Nanobody substitutions against a Roadblock/LC7 domain protein

The target, a Roadblock/LC7 domain protein from Boseongicola: MDVTKALDQFRADVEGCDLAAFADLNTSMILCVSASTRHAQEELDALTETAAAVLDGAISEGAQSLIGGEKAQTAITMTPVDVRVYLRASPAKSEALICLCSPDADMAKIVARGSATLASIMAEG

The starting nanobody, numbered sequentially along its chain: QVQLQESGGGLVQPGGSLRLSCAASGRTFSGVSMGWFRQAPGKGREFVASIIVFKGSTDYTDSVKGRFTISRDNAKNTMYLQMNNLKPEDTATYYCARSSSIRRRLRPEDVSHWGQGTQVTVSS

Predicted starting complex, target first:
Amino acid sequence: MDVTKALDQFRADVEGCDLAAFADLNTSMILCVSASTRHAQEELDALTETAAAVLDGAISEGAQSLIGGEKAQTAITMTPVDVRVYLRASPAKSEALICLCSPDADMAKIVARGSATLASIMAEG
Amino acid sequence: QVQLQESGGGLVQPGGSLRLSCAASGRTFSGVSMGWFRQAPGKGREFVASIIVFKGSTDYTDSVKGRFTISRDNAKNTMYLQMNNLKPEDTATYYCARSSSIRRRLRPEDVSHWGQGTQVTVSS
Repeated sequence: MDVTKALDQFRADVEGCDLAAFADLNTSMILCVSASTRHAQEELDALTETAAAVLDGAISEGAQSLIGGEKAQTAITMTPVDVRVYLRASPAKSEALICLCSPDADMAKIVARGSATLASIMAEG
Repeated sequence: QVQLQESGGGLVQPGGSLRLSCAASGRTFSGVSMGWFRQAPGKGREFVASIIVFKGSTDYTDSVKGRFTISRDNAKNTMYLQMNNLKPEDTATYYCARSSSIRRRLRPEDVSHWGQGTQVTVSS
């Protein structure tokens, strides 16, 4: 499987997603990215650091401690200008999918198709 | 843009060892797989070894199995090739490679970014 092509297909399927990135939360490193517009390295770094913070960091640890559960599997941040979806591959894995989408994007479809894409990447090799 | 820089090549006697390094510039792009290819004069680039970055799975061409070891330091975004028991037929320019393809054995057409190359010469 070519992961960039898989991310291209995901973005085509869900409409309204400018960027999809496959990343490692432990190193805050993007492994592969698909985007419709150019993104500066600083912007990509910030997305990856945010993904690690919301899925593994103090926010995730606080929720886990309060309600007694596993690390966050999905995180969504919303502003008037974008929706960002962060998907963890599984509770035991550090790989994640980061999506930067329009505020009108279908979040349920992003989560469903993004999870399927991420599962497909993780099953290969 | 990702840039790949190899180092560690040189002249070594048969039976000797070398360790090649490949540093990727940019903090956010290592690829999903990385590997080493080699090219002797007048020949095409030949697959040597690969590693799937997020799984750690490795593969080797048959002629180097048991002698070469590919590894990666995730914290430094650096890949290594430990080459032991070197033979004259290992003489080549060695290229670091990055790919978005998840394959056990990379082909040259799977490679998205190549390094500049480092020369390894095994001679008496």

All structures and binding effects described here are computed predictions, not measurements.

The first candidate puts leucine in place of Ser30, a CDR1 residue that only grazes the target strand at Met29, Ile30 and Leu31. Predicted affinity is lower. No reliable pose emerges, so the cause is unclear, and the starting design remains the baseline.

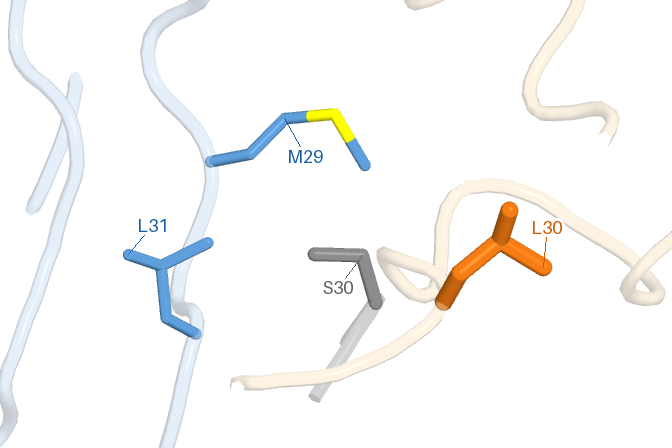
Leucine replacing Ser30 near target Met29 and Leu31, with the old side chain gray, the new one orange and target residues blue. In every panel, a dashed line is a polar contact in that particular model; the text goes by what most predictions agree on, which may be fewer bonds.

Next comes tyrosine in place of Gly31, whose backbone hydrogen-bonds to that of target Leu31. This candidate ranks lower and cannot be placed with confidence. A large ring may not fit where the backbones meet.

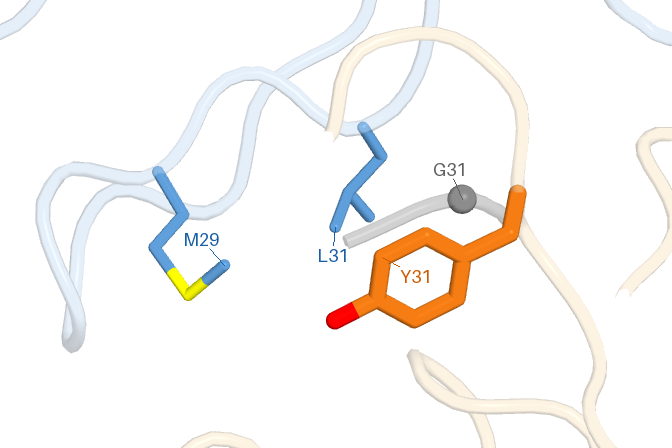
Tyrosine replacing Gly31, with target Met29 and Leu31.

Aspartate in place of Phe29 removes a CDR1 ring that rests on target Ile30, Val33 and Leu44. The candidate is predicted to bind better and becomes the baseline. Asp29 lies against target Ile30, Leu31 and Cys32. Binder Ser30 gains a backbone hydrogen bond to target Ile30 and Ser101 bonds to target Asp2, while Thr28 loses its bond to target Gln41. The smaller residue may let the loop settle along the strand.

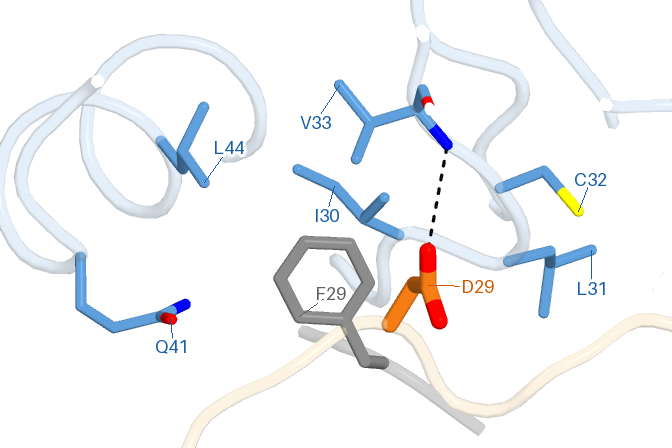
Aspartate replacing Phe29, with target Ile30 to Val33, Gln41 and Leu44.

Serine in place of Asp29 further shortens the side chain lying against target Ile30 to Cys32. It underperforms in silico. Ser29 touches only Ile30, and binder Ser101 loses its bond to target Asp2, although Ile102 packs more widely. Smallness alone is apparently insufficient.

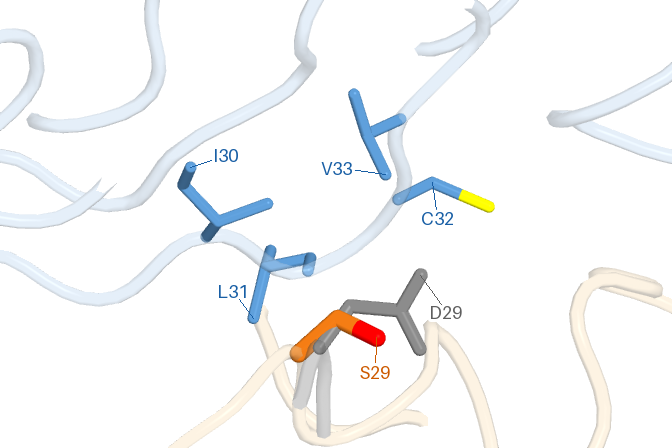
Serine replacing Asp29, with target Ile30 to Val33.

Another candidate has methionine in place of Ser30, which now pairs with the backbone of target Ile30. Its ranking is essentially unchanged, and serine stays. Met30 packs against target Met29 and extends the pairing to Leu31, without evident benefit.

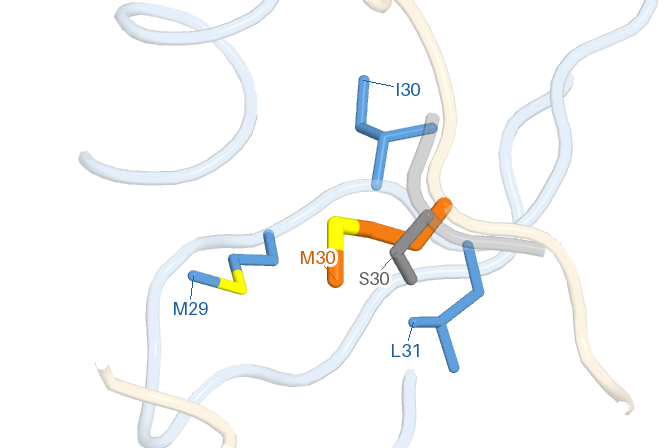
Methionine replacing Ser30, with target Met29, Ile30 and Leu31.

In CDR2, phenylalanine in place of Lys55 removes hydrogen bonds to the backbone of target Met122 and Glu124. The substitution is predicted to be very harmful, and no dependable pose results. Phenylalanine cannot donate hydrogen bonds as the lysine amine does, which probably matters here.

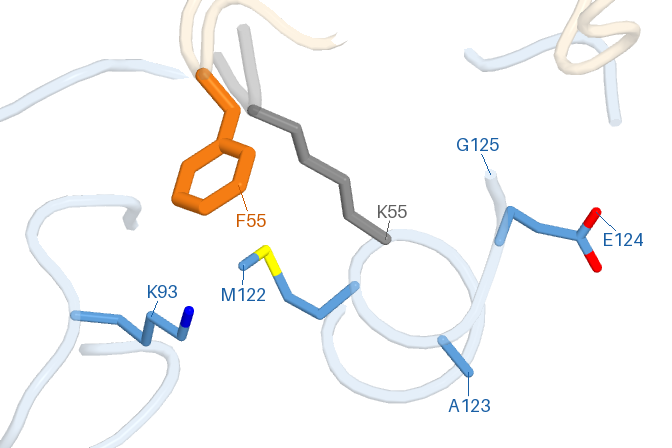
Phenylalanine replacing Lys55, overlaid on the earlier pose, with target Lys93 and Met122 to Gly125.

Glutamate in place of Thr28 alters a CDR1 residue that now just brushes target Gln41. It is predicted to be harmless but no improvement, so threonine stays. Glu28 bonds to Gln41 through its own backbone, which requires no carboxylate.

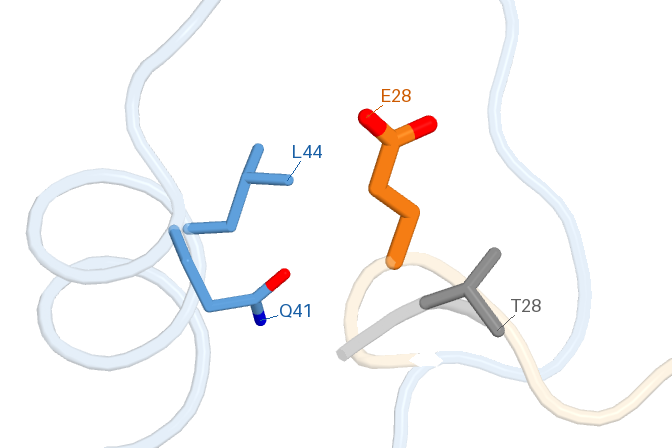
Glutamate replacing Thr28, with target Gln41 and Leu44.

Asparagine in place of Ser30 revisits the residue paired with target Ile30. Predicted affinity is much lower. Asn30 keeps the pairing, adds a side-chain bond to the same backbone and touches target Met29. In CDR3, however, Ser101 loses target Asp2 and Ile102 loses target Val3, so the local gain may come at the cost of a shifted pose.

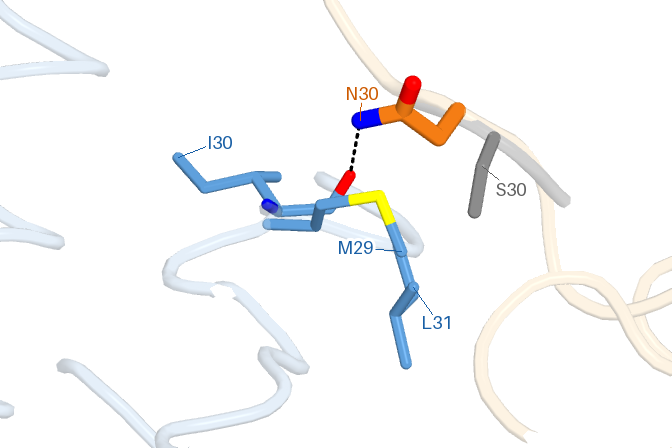
Asparagine replacing Ser30, with target Met29, Ile30 and Leu31.

Leucine in place of Ser30 is then tried on the Asp29 baseline, where the serine bonds to target Ile30. It outperforms in silico and is carried forward. Leu30 packs against target Met29 and pairs with the backbones of Ile30 and Leu31. Binder Thr28 regains target Gln41, Arg27 meets target Ser28, and Ser57 reaches target Gly125. The same leucine ranks lower alongside Phe29, so its value depends on its neighbor, perhaps because Asp29 positions the loop.

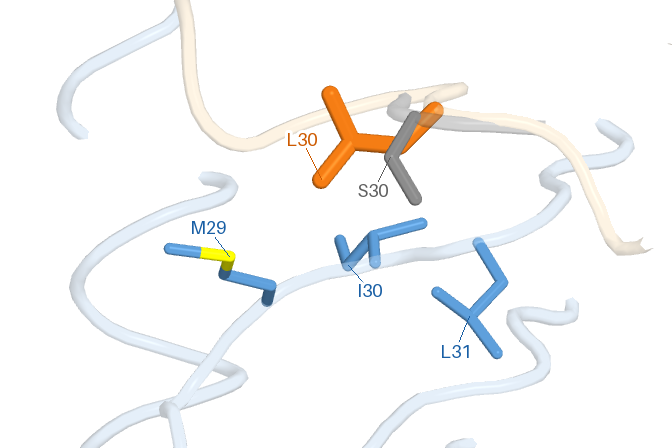
Leucine replacing Ser30, with target Met29, Ile30 and Leu31.

Asparagine in place of Ser57 changes the CDR2 residue bonded to the backbone of the target's terminal Gly125. The predicted effect is neutral, and serine is retained. Asn57 makes the same bond, suggesting that either polar side chain serves.

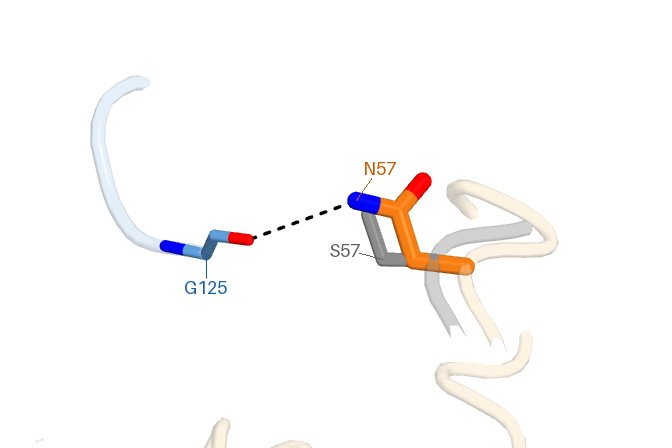
Asparagine replacing Ser57, with target Gly125.

Tryptophan in place of Lys55 exchanges a side chain that bonds to the backbone of target Met122 and Glu124 and also lies against Glu124. The candidate is predicted to bind far worse, with no trustworthy pose. A rigid ring probably cannot reproduce lysine's flexible reach and charged tip.

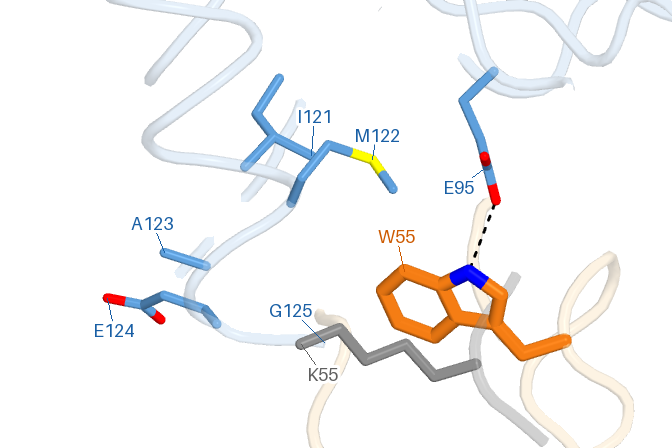
Tryptophan replacing Lys55, with target Glu95 and Ile121 to Gly125.

Tyrosine in place of Gly31, still paired with target Leu31, is tested on the Leu30 baseline. It ranks far lower and again has no convincing pose. Crowding at the strand remains a plausible explanation in both backgrounds.

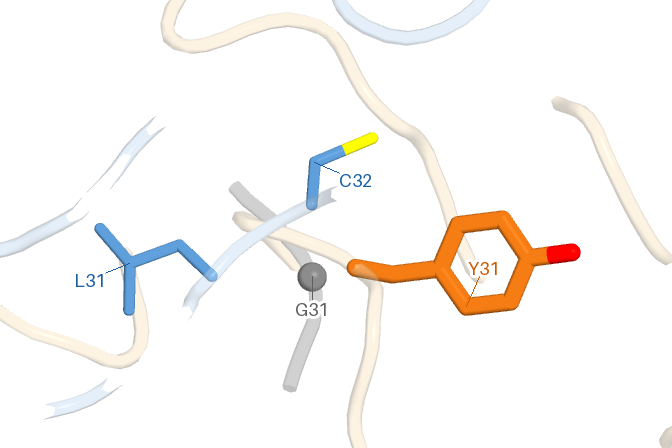
Tyrosine replacing Gly31, with target Leu31 and Cys32.

The next candidate carries methionine in place of Arg27. This CDR1 arginine forms a salt bridge with target Asp45, bonds to the backbone of target Thr27, Ser28 and Ile30, and packs against Ser28. Predicted affinity falls sharply. Met27 only skims target Gln41, while binder Thr28 and Asp29 lose hydrogen bonds to the target. Arginine's charged, bond-donating tip appears to steady this end of the loop.

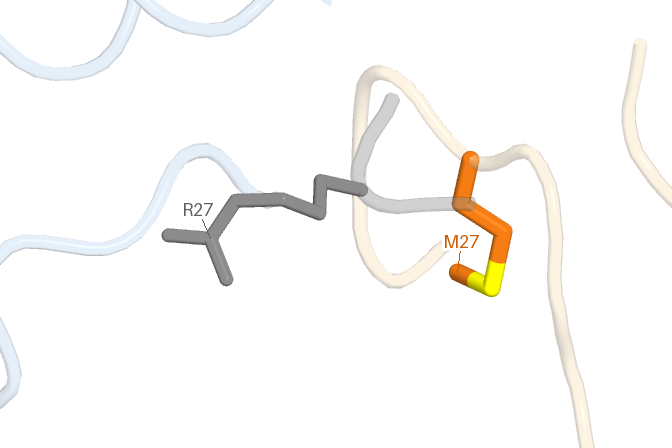
Methionine replacing Arg27, with the old binder overlaid on the new pose and no target residue near enough to draw.

In CDR3, tyrosine in place of Ser100 changes a residue that hydrogen-bonds to target Asp2 and pairs with the backbone of Val3. This is predicted to be harmful. Tyr100 keeps the pairing and reaches target Cys32 but loses Asp2, and binder Arg27 loses contacts with target Ser28 and Ile30. The added packing seems not to repay these losses.

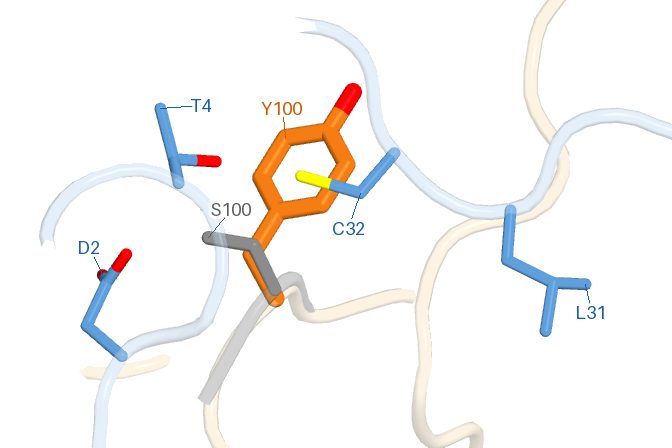
Tyrosine replacing Ser100, with target Asp2, Thr4, Leu31 and Cys32.

Valine in place of Asp29 alters a residue that now pairs with the backbone of target Ile30 and rests on Val33. The candidate underperforms badly in silico. Val29 scarcely meets Ile30, and binder Arg27 loses its hold on target Ser28 and Ile30. Since phenylalanine, serine and valine all trail aspartate, loop shape may matter more here than hydrophobicity.

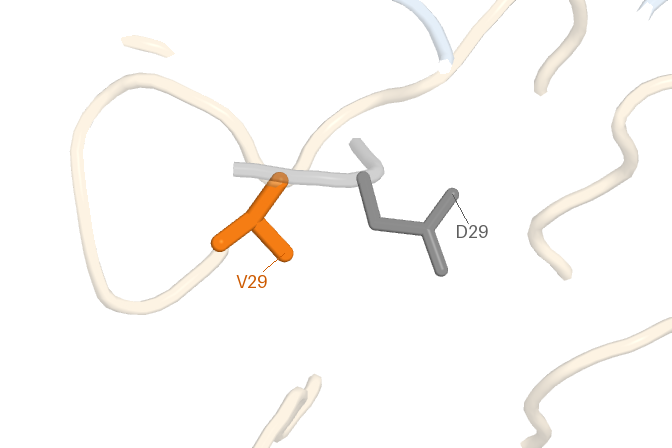
Valine replacing Asp29, with the old binder overlaid on the new pose and no target residue near enough to draw.

Threonine in place of Lys55 shortens the side chain that reaches the backbone of target Met122 and Glu124. It ranks much lower, and its pose is uncertain. With a small polar residue faring as poorly as the aromatics, lysine's length and charge probably matter, though these candidates cannot separate the two.

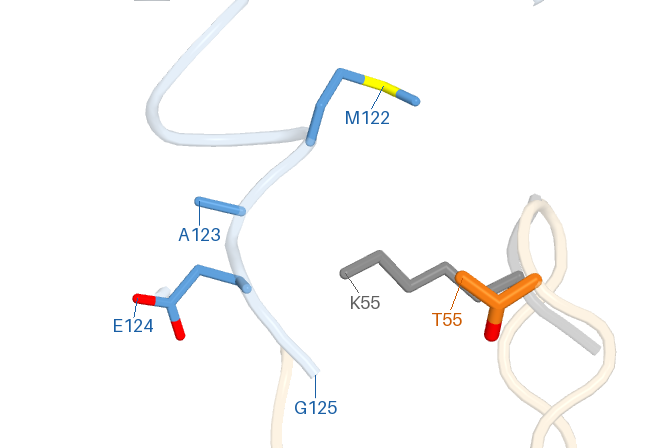
Threonine replacing Lys55, overlaid on the earlier pose, with target Met122 to Gly125.

Glutamate in place of Ser101 changes another CDR3 residue hydrogen-bonded to target Asp2. The substitution is predicted to be helpful and joins the baseline. Glu101 bonds to the backbone of target Met1 and packs against Met1 and Asp2. Attraction to the target's amino terminus may outweigh the nearby like charge of Asp2. CDR1 also rearranges: Arg27 trades target Ser28 and Ile30 for the backbone of His39, while Thr28 gains target Met29 and Ile30.

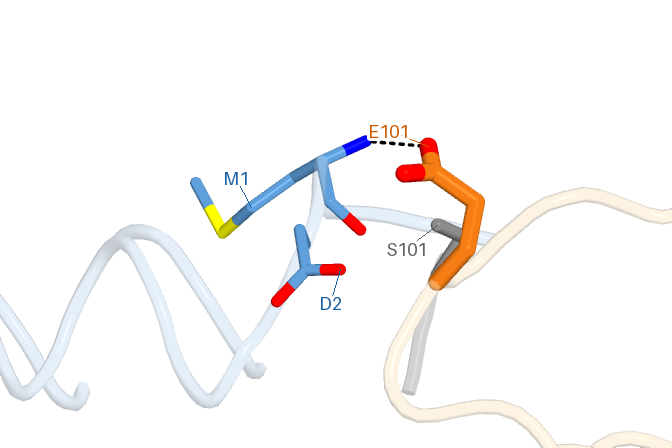
Glutamate replacing Ser101, with target Met1 and Asp2.

Valine in place of Thr28 removes the hydroxyl from a residue that now bonds to target Gln41 and the Ile30 backbone and packs against Met29 and Gln41. The candidate is predicted to bind worse. Val28 keeps only its backbone bond to Gln41, binder Arg27 loses target His39, and Asp29 loses its pairing with target Ile30. Because valine is similar in shape, the missing hydroxyl is the likely cause.

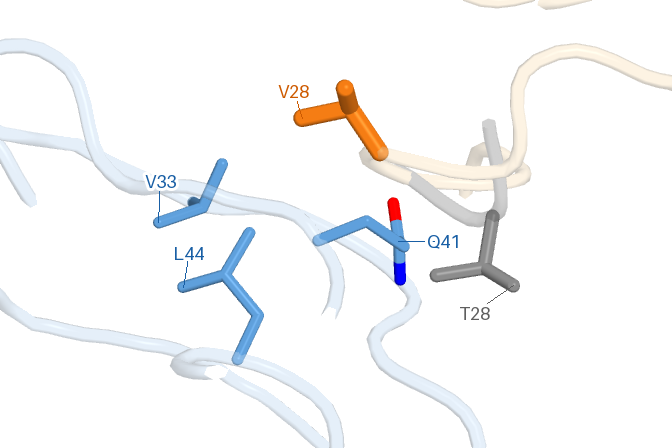
Valine replacing Thr28, with the old binder overlaid on the new pose, beside target Val33, Gln41 and Leu44.

The best design combines Asp29, Leu30 and Glu101. It has a confidently modelled interface and is predicted to bind far better than the start: QVQLQESGGGLVQPGGSLRLSCAASGRTDLGVSMGWFRQAPGKGREFVASIIVFKGSTDYTDSVKGRFTISRDNAKNTMYLQMNNLKPEDTATYYCARSSEIRRRLRPEDVSHWGQGTQVTVSS

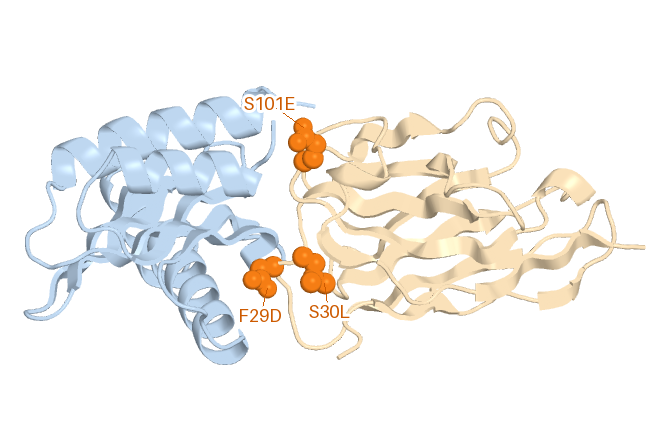
The final complex, with the target pale blue, the binder pale orange and the changed side chains as orange spheres.

The predictions favor a binder whose CDR1 pairs backbone to backbone with target Ile30 and Leu31. That loop does best with aspartate at 29, leucine at 30 once the aspartate is present, and glycine at 31. Arginine at 27 is preferred to methionine, although its partners vary between models and it ends up near the like charge of target Arg38. Position 28 suits a polar residue facing target Gln41.

At the target's carboxyl end, the models favor the long, positive Lys55 and accept serine or asparagine at binder position 57. At the amino end, they favor a small hydrogen-bonding Ser100 and an acidic Glu101. Binder Val32, Phe54 and Ile102 together cover target Val3, Phe22, Leu31, Ile121 and Met122, a hydrophobic role that no substitution tests. The predictions argue against aromatics at binder positions 29, 31, 55 and 100, valine at 28 or 29, serine at 29, asparagine at 30 and threonine at 55.